User: The target is a histidine phosphatase family protein from an Acidimicrobiia bacterium, possibly just one domain of it.

Target sequence: MPYLMLLRHAKSDWNQPVDSDWQRPLNNRGVRSARAVGAFVARHRLVPDLVLVSPAIRTATTAELAVEAGGWNTRISKEPLLYGAAPSDVINLAREVPNQVNRLMVVGHEPTMSGTLELICGTRLRVLTATLISINLRNTAWENLRRGVGEPELYIRPRLLPPYKDPD

Starting design, a minibinder of 69 residues: MKRKKKFYLRVRLKDSDEADLVIVSDEFAPDIVEDFLKSPNVKNIVVWSNNGKVKKFILRDEFLLKKKR

The predicted pose of the binder on its target:
């Protein structure tokens, strides 16, 4: 039974100039949140089989820190389409995922994450930075992913989680 | 075939007047609630059913005392 997980990138640094938006890094709170999400996913056996991530630095770093902190054995694939994507672009990308993938995580931006949730589940919820969502696709194969097939089974913010503790 | 049950939580932080909405499936709820209660910023958790009835109220400080035993 496939699951689509959505993760909005963690909190960005707005205090320093950047040459372009896609280069904006995470701030320190964002780094801690990404690691907390990574550990949380591992503790509860929610580790995705594949991560698709927007190539922007803030989304890529969020994914990399989560994988590292959680010790996931998961491939991260940078997908240029996810930068500036519409919800339908996320669906089209997910439709190409092999059926061996049981848990797919997409790491992206607003308003795309909340729009994807609404399109697949019909649920309007705020998707703040580092919000983690897991959607049960109700035995829908990836190639048949479409409006209305999903049921959200997890919706959490990392500020509710215990801080990630480095295993040193 | 059983339908998966969902819980809706309002998790209140010590430094906030507002509670955060959380959705968790039945399968994960006990372990995930425990994780929230380990967070130093969490004050309490209120658990609802889909029809709005409160099912449980959990104070973090009382939970921590039970875990020490």
């Amino acid at each position: 039974m496939p699951y689509l997980m959505l993760l909005r990138h963690a909190k960005s640094d707005w205090n320093q100039p950047v040459d372009s938006d896609w280069q904006r890094p995470l701030n320190n709170r964002g780094v801690r949140s990404a690691r907390a999400v990574g550990a949380f996913v591992a503790r509860h056996r929610l580790v995705p089989d594949l991560v698709l991530v927007s190539p922007a630095i803030r989304t890529a770093t969020t994914a990399e820190l989560a994988v590292e902190a959680g010790g996931w054995n998961t491939r991260i694939s940078k997908e240029p389409l996810l930068y500036g994507a519409a919800p339908s672009d996320v669906i089209n990308l997910a439709r190409e995922v092999p059926n061996q993938v049981n848990r797919l995580m997409v790491v992206g931006h607003e308003p795309t994450m909340s729009g994807t949730l609404e399109l697949i589940c019909g649920t309007r919820l705020r998707v703040l930075t580092a919000t983690l969502i897991s959607i049960n696709l109700r035995n829908t194969a990836w190639e048949n992913l479409r409006r209305g097939v999903g049921e959200p089974e997890l919706y959490i913010r990392p500020r509710l989680l215990p801080p990630y503790k480095d295993p040193d | 075939m059983k339908r998966k049950k969902k819980f809706y939580l309002r998790v209140r932080l010590k430094d906030s007047d507002e509670a955060d909405l959380v959705i968790v499936s039945d399968e994960f709820a006990p372990d995930i609630v425990e994780d929230f209660l380990k967070s130093p910023n969490v004050k309490n958790i209120v658990v609802w059913s889909n029809n709005g009835k409160v099912k449980k109220f959990i104070l973090r400080d009382e939970f921590l005392l039970k875990k020490k035993r």

Where does the binder sit?

Reply: It lies along a target strand that includes Glu153, Tyr155 and Ile156. Binder Ile23 and Ser25, in the second strand, form backbone hydrogen bonds with Tyr155 and Glu153, respectively. The binder's first helix rests against target Phe40, Arg43, His44 and Leu46, and the target stretch from Arg157 to Pro162 completes the site. All structures and effects here come from comparing computed models, and none is measured.

User: With the start as the working design, would L13Y/D20W leave binding unaffected?

Reply: No, predicted binding drops. In the working design, Leu13 in the first strand lies against target Arg159 and Leu160, while Asp20 in the second forms salt bridges with target Arg157 and Arg159. Tryptophan removes that charge, and two larger rings may crowd the patch. This is only an inference, since the mutant has no reliable placement on the target.

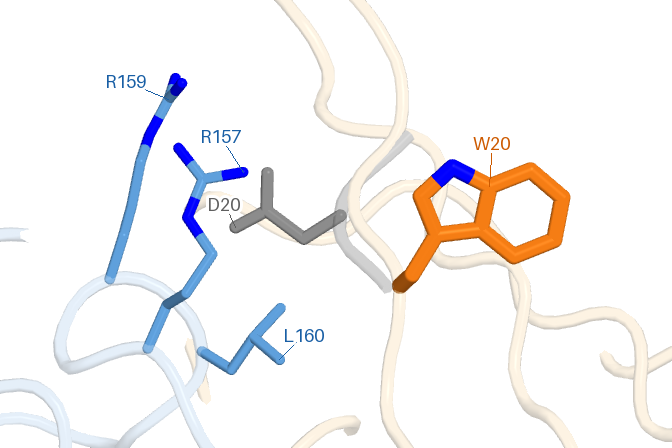
D20W is shown near target Arg157, Arg159 and Leu160, with the old side chain gray, the new one orange and target residues blue. Here and below, any dashes link polar atoms that lie close in one sampled model; only those that persist from model to model count as bonds in the text.

User: Is I23P/D31S/P40M a favourable change?

Reply: No, it is predicted to be highly unfavourable, and its bound position is uncertain. Binder Asp31 only grazes target His44, and binder Pro40 has no consistent partner. Suspicion falls on I23P, because proline lacks the amide hydrogen used in strand pairing and could disrupt the bond to target Tyr155.

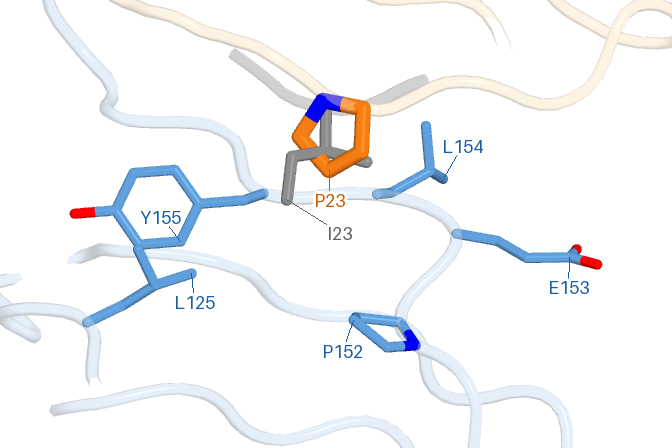
I23P is shown beside target Glu153, Leu154 and Tyr155.

User: How does K4E/D35Q affect the favourability of binding?

Reply: It is essentially unaffected in the prediction, so the working design stays. In a binder loop, Glu4 puts a like charge near target Glu153, where Lys4 makes a salt bridge. In the first helix, Gln35 still touches target Pro162 but gives up the aspartate's salt bridge to Arg43 and hydrogen bond to His44. Neither charge pair seems essential.

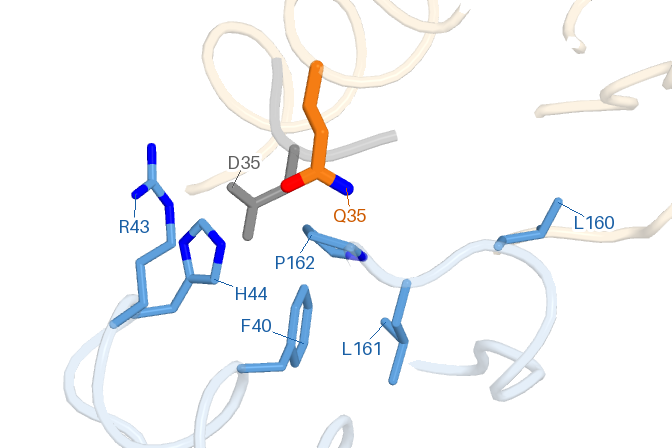
D35Q is shown with target Arg43, His44 and Pro162.

User: Is I32K/K38N beneficial, detrimental or neutral?

Reply: Detrimental, by prediction, with no dependable bound arrangement. Both replacements are in the binder's first helix, where Ile32 nestles against target Phe40 and His44 and Lys38 makes no lasting contact. The likelier cost is putting a charge where a hydrophobic side chain covers those rings.

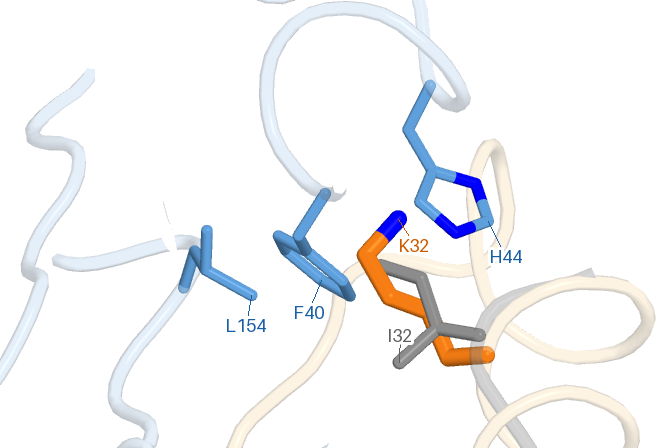
I32K is shown with target Phe40, His44 and Leu154.

User: Does the K4Y/I32P/F36Y mutant bind less well than the working design?

Reply: Yes, it is expected to bind far less well, and it cannot be placed reliably. Tyr4 removes the charge that pairs with target Glu153. Pro32 may distort the binder helix, and Tyr36 adds a hydroxyl where Phe36 meets the nonpolar target residues Ile156, Leu160 and Leu161. Their separate shares of the loss are unknown.

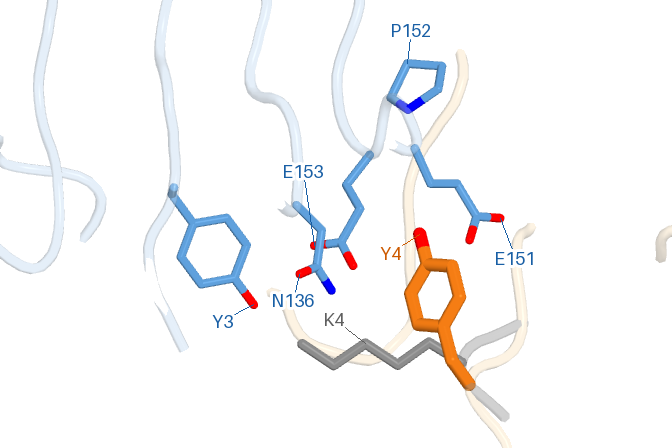
K4Y is shown near target Tyr3, Glu151 and Glu153.

User: Is it true that D31G/S39N/P40S would leave binding unaffected?

Reply: No, predicted binding rises greatly, and this becomes the working design. In the loop after the binder's first helix, Ser39 simply rests on target Pro162. Asn39 hydrogen bonds to the target backbone at Arg159, Leu160 and Leu161, and fits against Leu160 through Pro162. Its longer amide side chain probably explains the gain, although it is not tested alone. Binder Gly31 still only skims target His44, and Ser40 finds no regular partner. Elsewhere, target Glu153 gains contact with binder Ile23 and loses its salt bridge to Lys4.

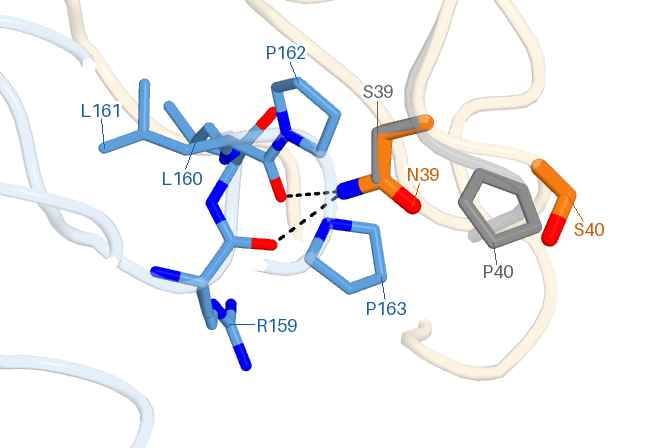
S39N/P40S is shown beside target Arg159, Leu160, Leu161 and Pro162.

User: Would L13W/I32Q/N39D be favourable for binding?

Reply: No, it is computed to be very unfavourable. Binder Trp13 keeps the leucine's contacts with target Arg159 and Leu160, but Gln32 hardly reaches target Phe40 and His44. Binder Asp39 loses the asparagine's hydrogen bonds to the target backbone. Aspartate has a similar shape but no side-chain hydrogen to donate, which suggests that this spot needs a donor.

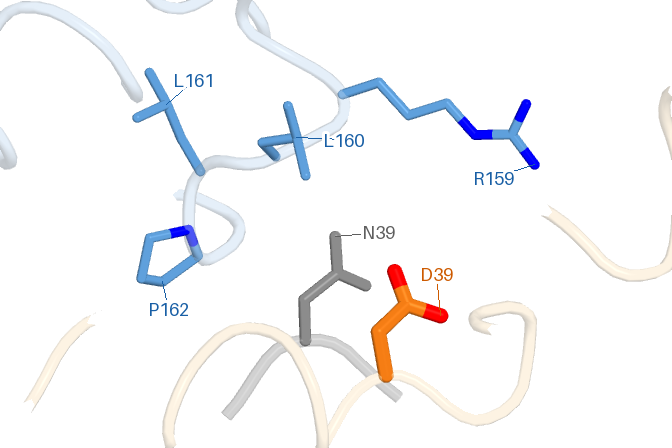
N39D is shown with target Arg159 through Pro162.

User: What does D20E/I23Y do to the favourability of binding?

Reply: It goes down sharply in the model. Binder Glu20 keeps the salt bridge to target Arg157 but loses the one to Arg159, so length may matter as well as charge. Binder Tyr23 retains the backbone bond to target Tyr155, yet neither it nor binder Leu21 now packs against that residue. New salt bridges from binder Lys4 and Asp15 do not make up the difference.

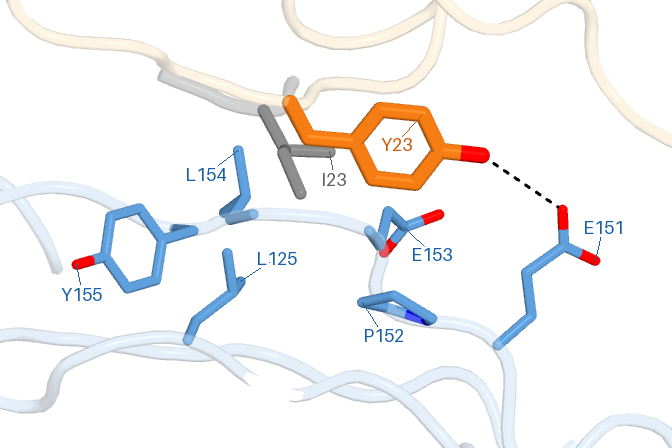
I23Y is shown with target Leu125, Glu153 and Tyr155.

User: Choose one label for S25K/D35Y/V42F: beneficial, detrimental or neutral.

Reply: Strongly detrimental, as modelled. In the working design, Ser25 pairs with target Glu153, Asp35 bonds to target Arg43 and His44, and Val42 brushes target Leu160. Each replacement is larger, so crowding is plausible, but the mutant's placement is too uncertain to show a cause.

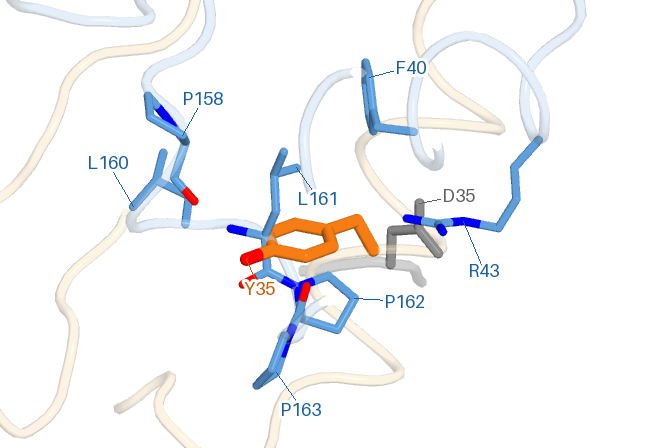
D35Y, laid onto the working design's pose, is shown near target Phe40, Arg43 and Pro162.

User: Does the F28L/F36M mutant bind less well than the working design?

Reply: No, it is predicted to bind better, and it becomes the working design. Both replacements exchange a ring in the first helix for a slimmer hydrophobic side chain. Leu28 keeps the contact with target Leu46, while Met36 keeps target Ile156 and Leu160 but releases Leu161. Binder Asp35 settles against target His44, though a few contacts elsewhere disappear. The helix may seat more comfortably, but the contacts do not clearly explain the gain.

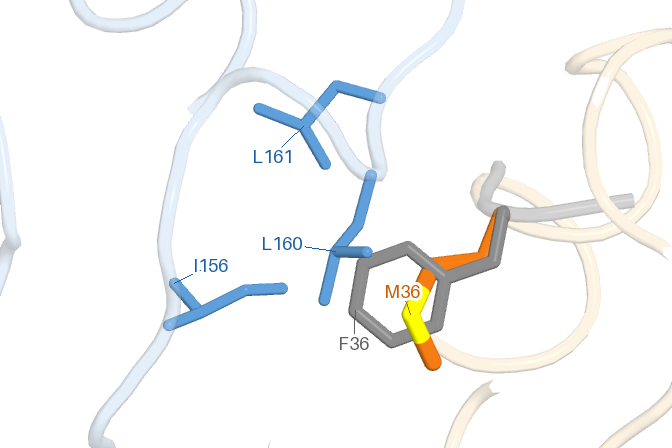
F36M is shown against target Ile156, Leu160 and Leu161.

User: Would binding be unaffected by D35T/D61L?

Reply: Yes, predicted binding is essentially unchanged, and neither replacement is kept. Binder Thr35 trades the salt bridge with target Arg43 for a hydrogen bond, still bonds to His44, and touches target Phe40 and Pro162. A neutral polar residue apparently serves about as well here. Position 61, in the binder's second helix, has no stable target contact either way.

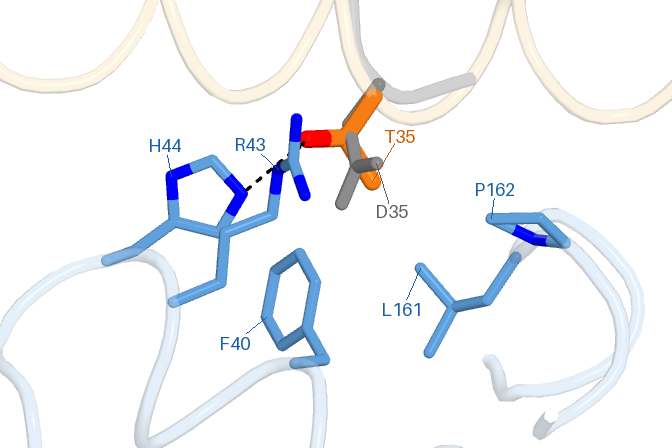
D35T is shown with target Phe40, Arg43, His44 and Pro162.

User: Is K6Q/I23V/I32R favourable?

Reply: No, the prediction is very unfavourable and leaves the bound geometry unresolved. Binder Gln6 removes the charge paired with target Glu151, and Val23 shortens a side chain lying on target Tyr155. Binder Arg32 brings a charge to target Phe40 and His44. It is a reasonable suspect, as the mutants with lysine, proline or glutamine there also fare worse.

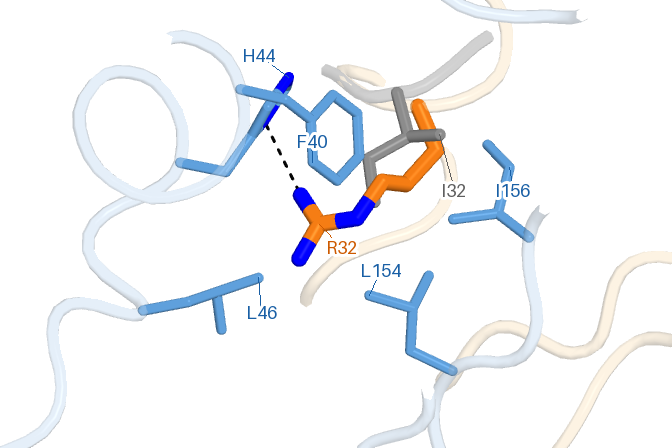
I32R is shown among target Phe40, His44, Leu46 and Ile156.

User: How is the favourability of binding affected by K6I/D35T/V54P?

Reply: It is computed to stay about level, so the working design is unchanged. Binder Ile6, in the first strand, still touches target Glu151 without the lysine's salt bridge. Thr35 again hydrogen bonds to target Arg43 and His44. Binder Pro54 sits in a loop and, like the valine, does not engage the target, which may be why proline is tolerated there.

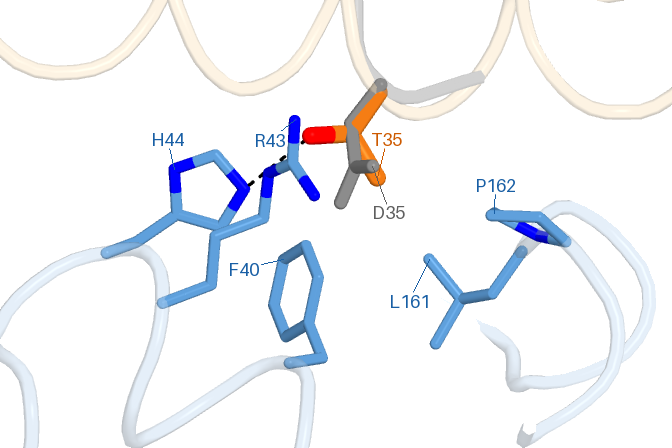
D35T is shown beside target Arg43, His44 and Leu161.

User: Which label fits V11Y/D20M/D35S: beneficial, detrimental or neutral?

Reply: Detrimental, by a large predicted margin, with no trustworthy pose to inspect. Binder Met20 cannot form the aspartate's salt bridges with target Arg157 and Arg159. Tyr11 may be too bulky where Val11 meets target Leu160, and Ser35 removes the charge facing target Arg43. Any of these could contribute.

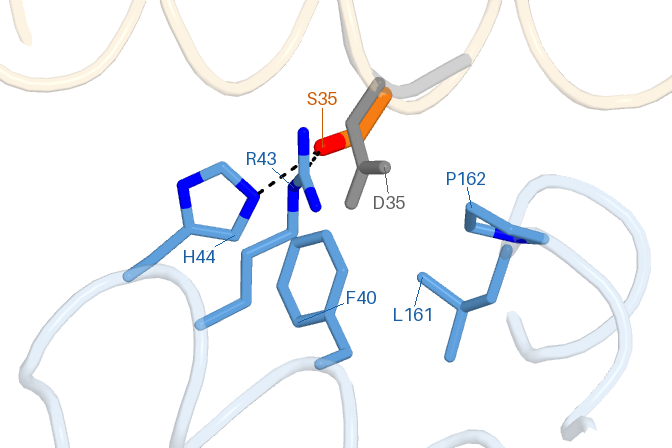
D35S is shown with target Phe40, Arg43 and His44.

User: Does the M36Y/N39P/V42F mutant bind less well than the working design?

Reply: Yes, far less well in the model. Binder Pro39 loses all the asparagine's contacts, including its hydrogen bonds to the target backbone. Tyr36 touches target Leu160 and Leu161 but leaves Ile156, and Phe42 loses the valine's faint contact with Leu160. The result fits an important role for binder Asn39 without isolating it.

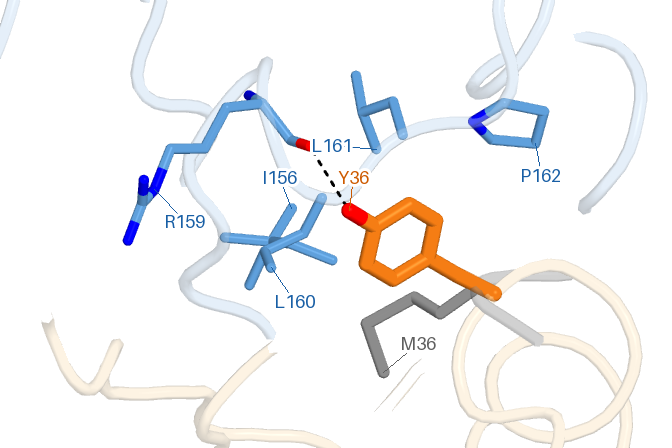
M36Y is shown with target Ile156, Leu160 and Leu161.

User: Is it true that K6I/F63Y would leave binding unaffected?

Reply: Yes, expected binding is much the same, and the mutant is not carried forward. Binder Ile6 exchanges the salt bridge to target Glu151 for simple contact with Glu151 and Glu153, while binder Lys4 gains a hydrogen bond to target Tyr3. Position 63 in the binder's second helix stays out of the interface. Again the charge at position 6 looks dispensable.

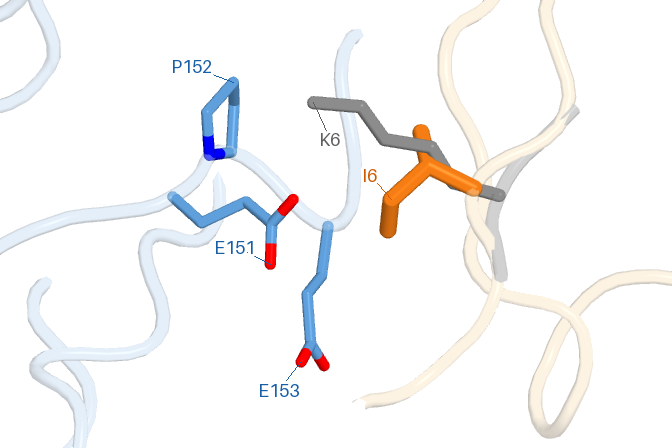
K6I is shown beside target Glu151, Pro152 and Glu153.

User: Is V11A/I23P a favourable change for binding?

Reply: No, it is predicted to be strongly unfavourable. Binder Ala11 still reaches target Leu160. Pro23 touches target Tyr155 but loses the backbone hydrogen bond to it. Binder Leu21, Ile32 and Met36 also lose contact with target Tyr155, His44 and Ile156, respectively, suggesting that disturbed strand pairing loosens the helix's fit too.

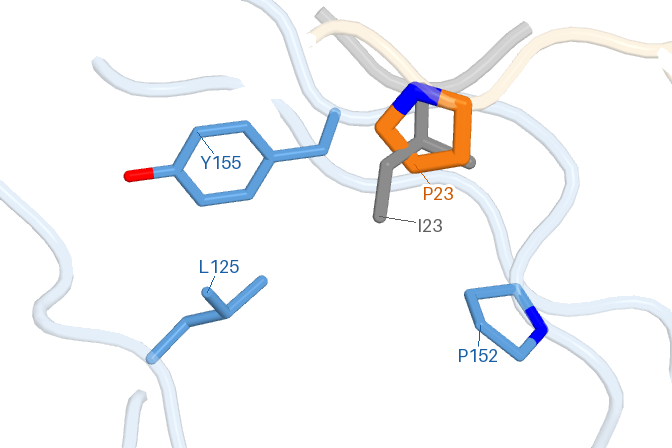
I23P is shown with target Leu125, Pro152 and Tyr155.

User: What happens to the favourability of binding with I23F/D35S/K38M?

Reply: It goes down in the prediction. Binder Phe23 keeps the backbone bond to target Tyr155 and adds contacts with Leu125, Pro152 and Glu153, but binder Leu21 comes away from Tyr155. Ser35 hydrogen bonds to target Arg43 and His44 without a salt bridge, and both it and Met38 lose contact with target Pro162. These losses may outweigh what the larger ring adds.

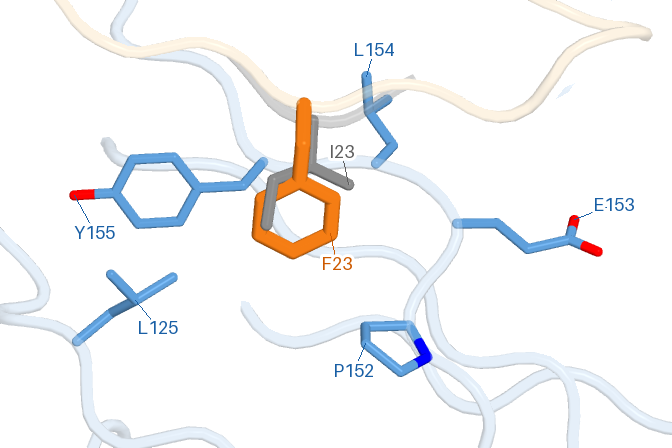
I23F is shown with target Leu125, Pro152, Glu153 and Tyr155.

User: Which design comes out best overall?

Reply: The one carrying F28L/D31G/F36M/S39N/P40S, which is predicted to bind far better than the start and has a confidently modelled interface.

Its sequence: MKRKKKFYLRVRLKDSDEADLVIVSDELAPGIVEDMLKNSNVKNIVVWSNNGKVKKFILRDEFLLKKKR

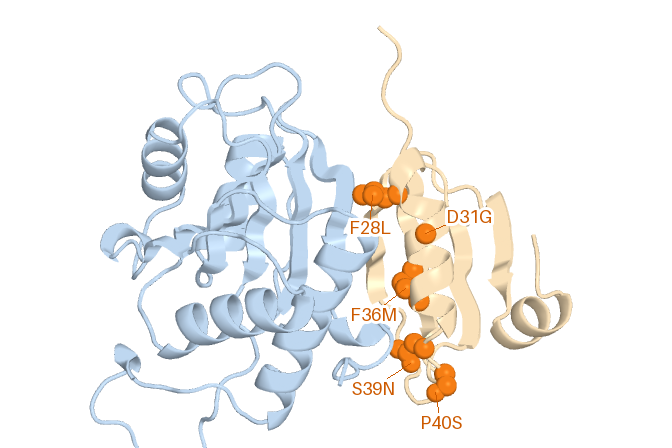
The whole final complex is shown with the target pale blue, the binder pale orange and the side chains that differ from the start as orange spheres.

User: What does this target want from a binder?

Reply: Every mutant combines replacements, so preferences at single positions are inferred. The predictions favour a binder strand paired with target Tyr155 and Glu153 through positions 23 and 25, with isoleucine at 23 and Leu21 also resting on Tyr155. They favour binder Asp20 bridging target Arg157 and Arg159, and Asn39 hydrogen bonding to the target backbone from Arg159 to Leu161.

They also favour nonaromatic hydrophobic side chains on the binder: Leu28 against target Leu46, Ile32 against target Phe40 and His44, Met36 against target Ile156 and Leu160, and Val11 and Leu13 around that same leucine. Binder positions 4 and 6 are more forgiving, and position 35 accepts aspartate, threonine or glutamine.

On the binder, the predictions argue against proline at 23, 32 or 39, charged or polar residues at 32, aromatic rings at 23, tyrosine at 36, aspartate at 39, and giving up Asp20.